The target is the ribonuclease P protein component from Pseudomonadota.

Target sequence: MGSGSHATKITRSETFGGLLKTRPVAKTDRLMLHALFEDTPPQFGILIPKRLAKRAVDRNTLKRLIRHACQDALGNYQGKFLVRLSKPVCAVGHSDRAAWWTELQQLFNDLSRRVPSQH

Starting minibinder sequence: SVQDIYDTKYSVLTALAEDPATLREALRLLRQFINAKSRKELERVSKKIMKILIREIAKHLAD

All structures and changes in binding described here are predictions, not measurements.

Q: With the starting binder as the template, how does the substitution p.Leu16Ala rate?

A: Very harmful, by prediction. Leu16, in binder helix 1, rests against target Pro49, which alanine hardly reaches, and binder His60 also stops packing against target Ile48. The short side chain probably leaves this patch underfilled. The template keeps leucine.

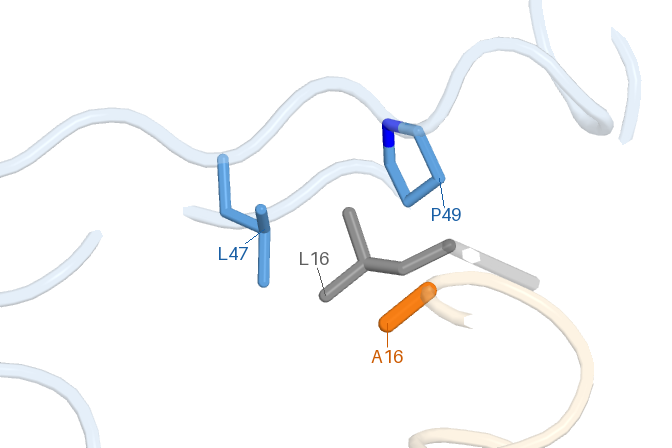
The p.Leu16Ala site, with the old side chain gray, the new one orange, and target Leu47 and Pro49 blue. Only one of the repeated predictions is pictured each time, with dashes for its possible hydrogen bonds; only those that persist from model to model count as bonds in the text.

Q: Do p.Ile54Trp and p.Ile57Met together improve, impair or maintain binding?

A: They are predicted to impair it severely, so neither is kept. In binder helix 3, Ile54 lies against target Ser13 and Glu14, and Ile57 against Ser13 and Phe16. The variant cannot be placed reliably on the target. Its new side chains may fit this helical surface poorly, but neither can be blamed individually.

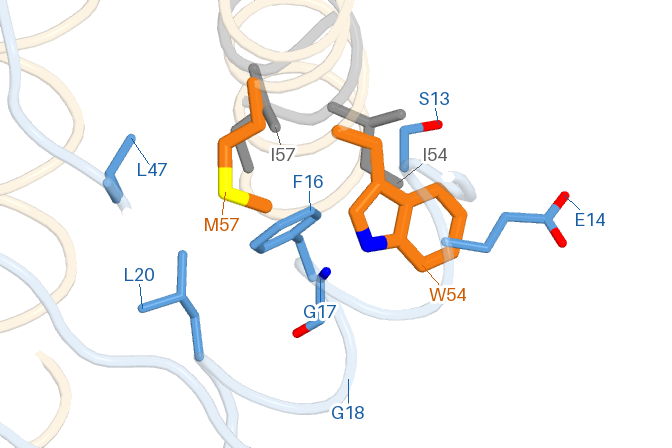
The p.Ile54Trp and p.Ile57Met sites, with target residues including Ser13, Glu14 and Phe16.

Q: How does the p.His60Tyr variant fare compared with the template?

A: It fares better in the prediction and becomes the template. His60, in binder helix 3, contacts target Leu47 and Ile48 and hydrogen-bonds to the Ile48 backbone. Tyrosine keeps the Leu47 contact and bonds to the backbones of both Ile46 and Ile48. Its longer, hydroxyl-tipped aromatic side chain seems to suit a stretch offering both nonpolar surface and polar backbone groups.

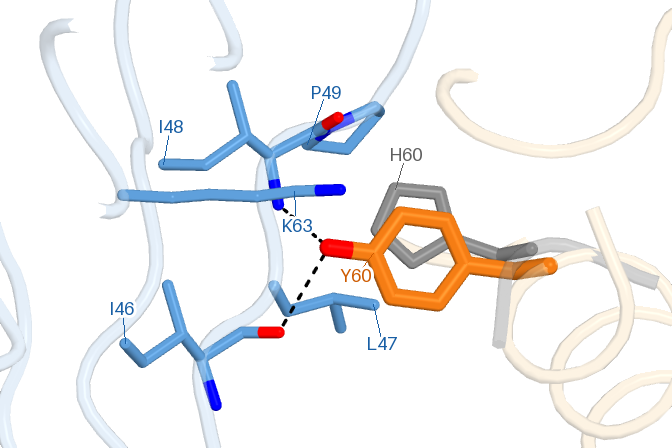
The p.His60Tyr site, with target residues including Ile46, Leu47 and Ile48.

Q: With p.Ser11Glu and p.Ile49Val, would the binder hold the target more firmly?

A: No, the modelled hold is about as firm as before. In binder helix 1, Ser11 has no lasting target contact, whereas glutamate forms a salt bridge with target Arg84. Binder position 49, in helix 3, makes no consistent contact with either side chain. The template stays unchanged.

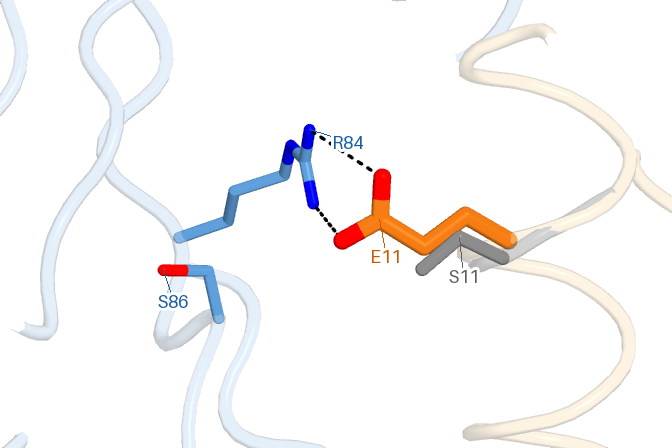
The p.Ser11Glu site beside target Arg84 and Ser86.

Q: Would p.Ala15Val with p.Leu61Val disrupt binding?

A: Yes, predicted binding is badly disrupted, and both are dropped. In binder helix 1, Val15 touches target Pro49 and Leu52, as alanine does. In helix 3, Leu61 meets target Ser13 and Phe16, while valine meets Thr11 and Phe16. Binder Leu16 and Leu53 also lose their contacts with target Leu47 and Leu20, respectively. Valine branches close to the backbone and may unsettle how the helices sit, though either substitution could be responsible.

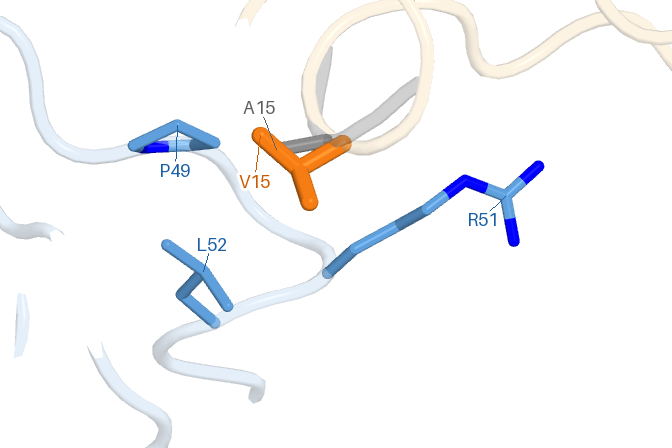
The p.Ala15Val site with target Pro49, Arg51 and Leu52.

Q: How does p.Ser11Glu rate on its own?

A: Neutral, according to the prediction. Glutamate again replaces an unengaged serine and pairs with target Arg84. The attraction may only just repay the cost of stripping water from two charged groups. The template keeps serine.

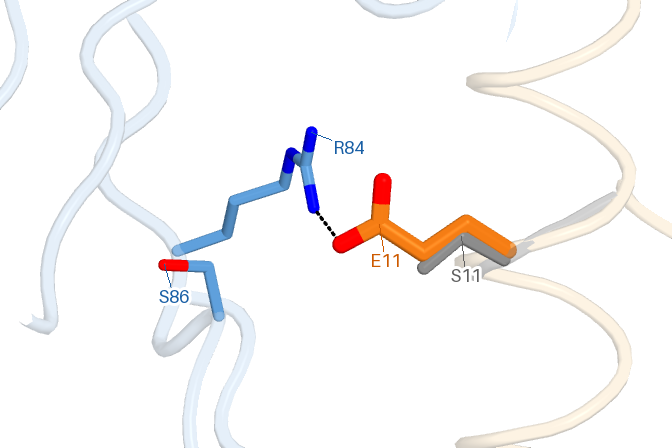
The p.Ser11Glu substitution with target Arg84 and Ser86.

Q: Do p.Ile5Tyr and p.Ala15Leu improve, impair or maintain binding?

A: They are expected to maintain it, and neither is adopted. In binder helix 1, Ile5 leans on target Lys21, but tyrosine finds no regular partner. Leu15 keeps alanine's contacts with target Pro49 and Leu52, while binder Leu53 parts from target Leu20. Both positions appear to have some latitude, although opposing effects could be cancelling.

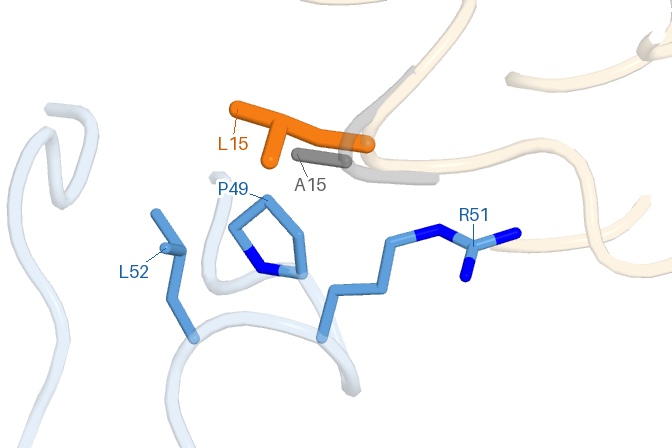
The p.Ala15Leu site with target Pro49, Arg51 and Leu52.

Q: How does a variant with p.Leu16Arg and p.Ile57Val fare against the template?

A: It is computed to fare far worse and is discarded. Binder Leu16 lies against target Leu47 and Pro49, and binder Ile57 against target Ser13 and Phe16. No dependable bound arrangement emerges for the variant. A charge on a nonpolar patch, a shorter side chain beside Phe16, or both could explain the loss.

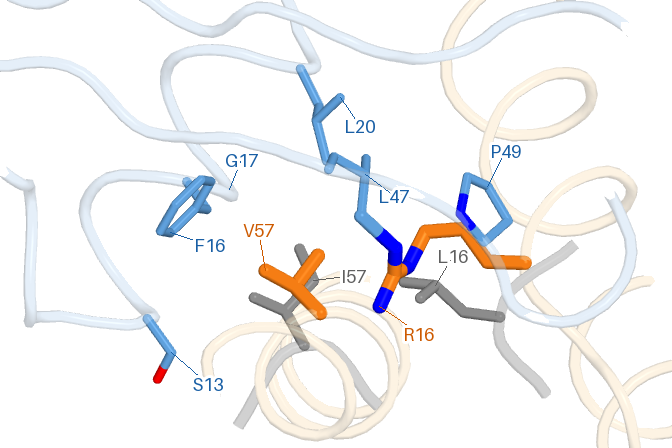
The p.Leu16Arg and p.Ile57Val sites, with target residues including Ser13, Phe16, Leu47 and Pro49.

Q: Would p.Leu13Phe and p.Ala17Val give the binder a firmer hold?

A: Yes, the predicted hold is firmer, and both enter the template. In binder helix 1, Leu13 has no persistent target contact, and phenylalanine only grazes target Arg51. Binder loop residue 17 hydrogen-bonds to Arg51 through its backbone, whether alanine or valine. Elsewhere, binder Asp4 now meets target Arg23 and binder Ser11 bonds to target Arg84, while binder Ile5 loosens from target Lys21 and binder Leu16 from target Leu47 and Pro49. The local contacts do not explain the gain, which may reflect a small shift of the helix.

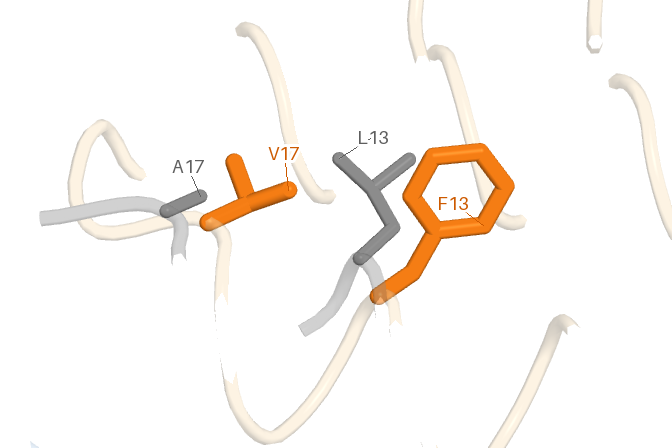
The p.Leu13Phe and p.Ala17Val sites, with no target residue near enough to be drawn.

Q: Would p.Leu16Phe disrupt binding?

A: Yes, modelled binding suffers greatly, so leucine stays. In this template, binder Leu16 only brushes target Leu47 and Pro49, whereas phenylalanine presses against both. More contact need not mean a better fit, and the rigid ring may be too bulky here. Since alanine also does poorly, the position seems to call for leucine's intermediate size.

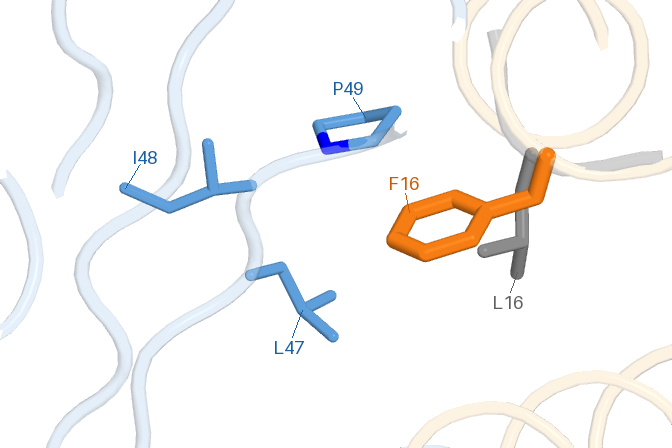
The p.Leu16Phe site with target Leu47, Ile48 and Pro49.

Q: How does the pair p.Lys9Gln and p.Ser46Gln rate?

A: Beneficial, by prediction, and the variant becomes the template. Lys9, in binder helix 1, skims target Leu20 and Lys21, while glutamine hydrogen-bonds to the Leu20 backbone. In binder helix 3, position 46 goes from no lasting contact to a faint one with Lys21. Binder Val12 also gains contact with target Leu47. The new bond and the removal of a positive charge near Lys21 plausibly help, but neither substitution is tested alone.

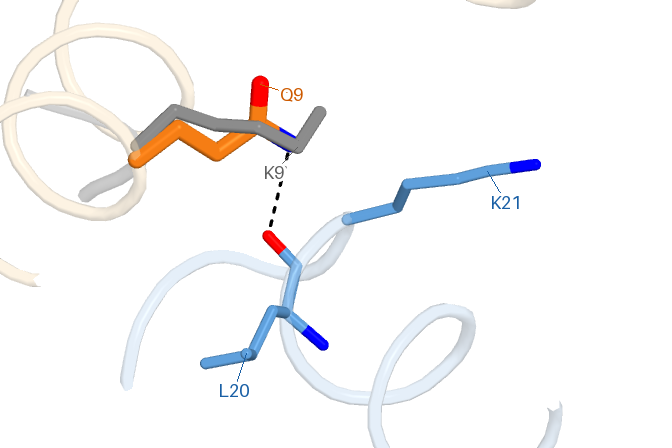
The p.Lys9Gln site with target Leu20 and Lys21.

Q: Do p.Ile54Gln and p.Ile57Phe improve, impair or maintain binding?

A: They are predicted to impair it sharply, and both isoleucines remain. Binder Gln54 still touches target Glu14 but trades packing against Ser13 for a backbone hydrogen bond. Binder Phe57 keeps target Ser13 and Phe16 and adds Leu20 and Leu47. These contacts alone do not account for the loss. Polarity at 54 or crowding at 57 may be the cause.

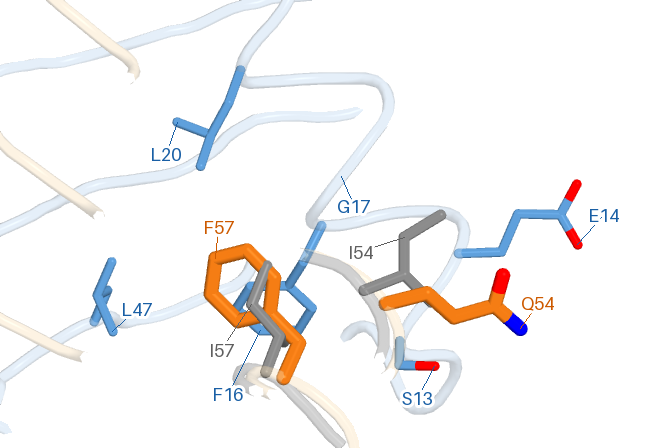
The p.Ile54Gln and p.Ile57Phe sites, with target residues including Ser13, Glu14, Phe16, Leu20 and Leu47.

Q: How does the p.Met50Val variant compare with the template?

A: It fares about equally in the prediction, and methionine is retained. Met50, in binder helix 3, covers target Gly17 and Lys21, while the shorter valine reaches only Lys21. The Gly17 contact therefore seems to contribute little.

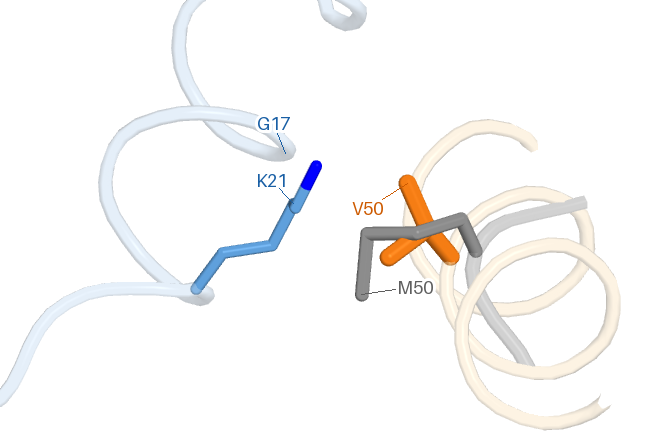
The p.Met50Val site with target Gly17 and Lys21.

Q: With p.Ala15Gln, would the binder grip the target more firmly?

A: No, the computed grip is about the same, so alanine stays. Glutamine preserves the contacts with target Pro49 and Leu52, although binder Ser11 loses its hydrogen bond to target Arg84. A flexible side chain can apparently be accommodated here without adding anything useful.

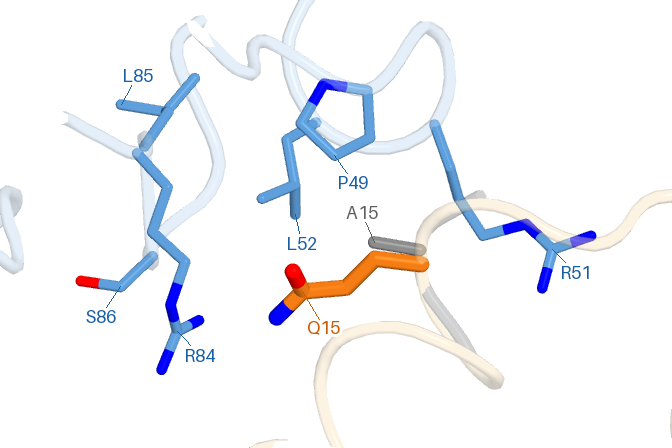
The p.Ala15Gln site, with target residues including Pro49, Leu52 and Arg84.

Q: Would p.Gln46Trp disrupt binding?

A: Yes, predicted binding weakens, and the template keeps glutamine. Tryptophan lies against target Lys21, which glutamine scarcely reaches, and binder Asp4 gains a salt bridge with target Arg23. However, binder Thr8 and Val12 lose contact with target His34 and Leu47, respectively. The large ring on helix 3 may make its contact at the expense of the fit of helix 1.

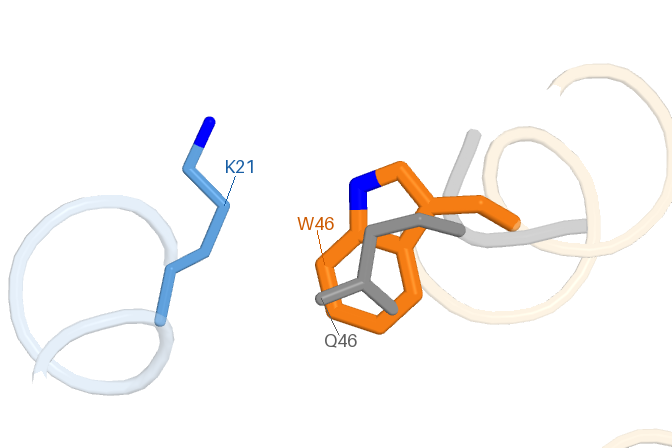
The p.Gln46Trp site beside target Lys21.

Q: How does p.Ala15Trp rate?

A: It is predicted to be very harmful and is not kept. Binder Ala15 touches target Pro49 and Leu52. Tryptophan instead spreads over target Leu20, Leu47, Pro49 and Arg84, bonds to the Leu85 backbone, and bonds through its own backbone to Arg51. Binder Leu53 and Ile57 pick up target Gly17 and Leu20, but binder Asp4, Thr8 and Ser11 lose target Arg23, His34 and Arg84, respectively. The bulky ring probably forces the binder into a less favorable position.

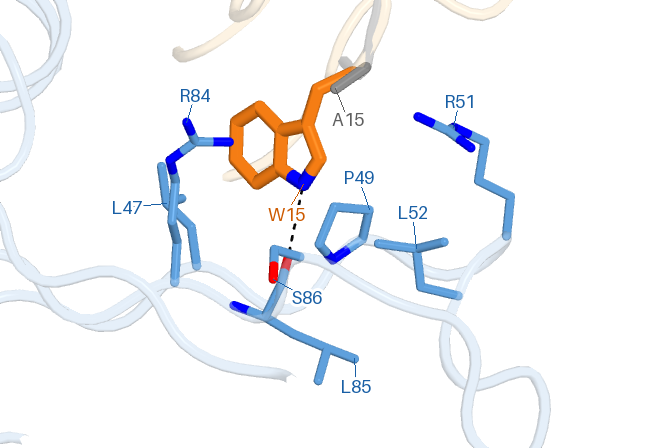
The p.Ala15Trp site, with the old binder laid onto the new pose and target residues including Leu47, Pro49, Arg51, Arg84 and Leu85.

The best design carries p.Lys9Gln, p.Leu13Phe, p.Ala17Val, p.Ser46Gln and p.His60Tyr. It is predicted to bind far better than the starting binder, with a confidently modelled interface.

Final sequence: SVQDIYDTQYSVFTALVEDPATLREALRLLRQFINAKSRKELERVQKKIMKILIREIAKYLAD

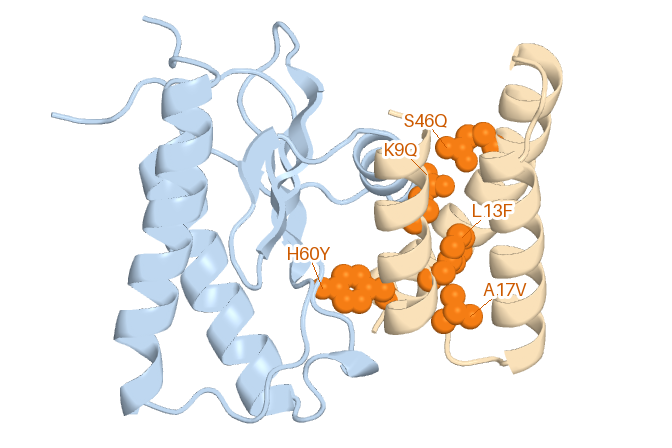
The whole final complex, with the target pale blue, the binder pale orange, and side chains that differ from the start as orange spheres.

The predictions favor a binder that lays two helices against this target, mostly through medium-sized nonpolar side chains. In helix 3, Ile54, Ile57 and Leu61 cover target Ser13, Glu14 and Phe16. Every variant that alters them does far worse, though always with two substitutions at once. Tyrosine at binder position 60, bonding to the target backbone at Ile46 and Ile48, is the one gain traceable to a single substitution.

In helix 1, the predictions favor leucine at 16, near target Leu47 and Pro49, and a small or flexible residue at 15. Binder Val12 supplies nonpolar contact with target Leu20 and Leu47, and the backbone at 14 and 17 holds target Arg51. Neutral, polar Gln9 and Gln46 are favored as a pair near target Leu20 and Lys21, and Phe13 and Val17 likewise help as a pair.

The predictions argue against tryptophan at binder positions 15 and 46, and against alanine, phenylalanine or possibly arginine at 16. Valine at 50 and a salt-bridging glutamate at 11 are tolerated but bring no computed gain. On this surface, a side chain that fits appears to matter more than one that adds contacts.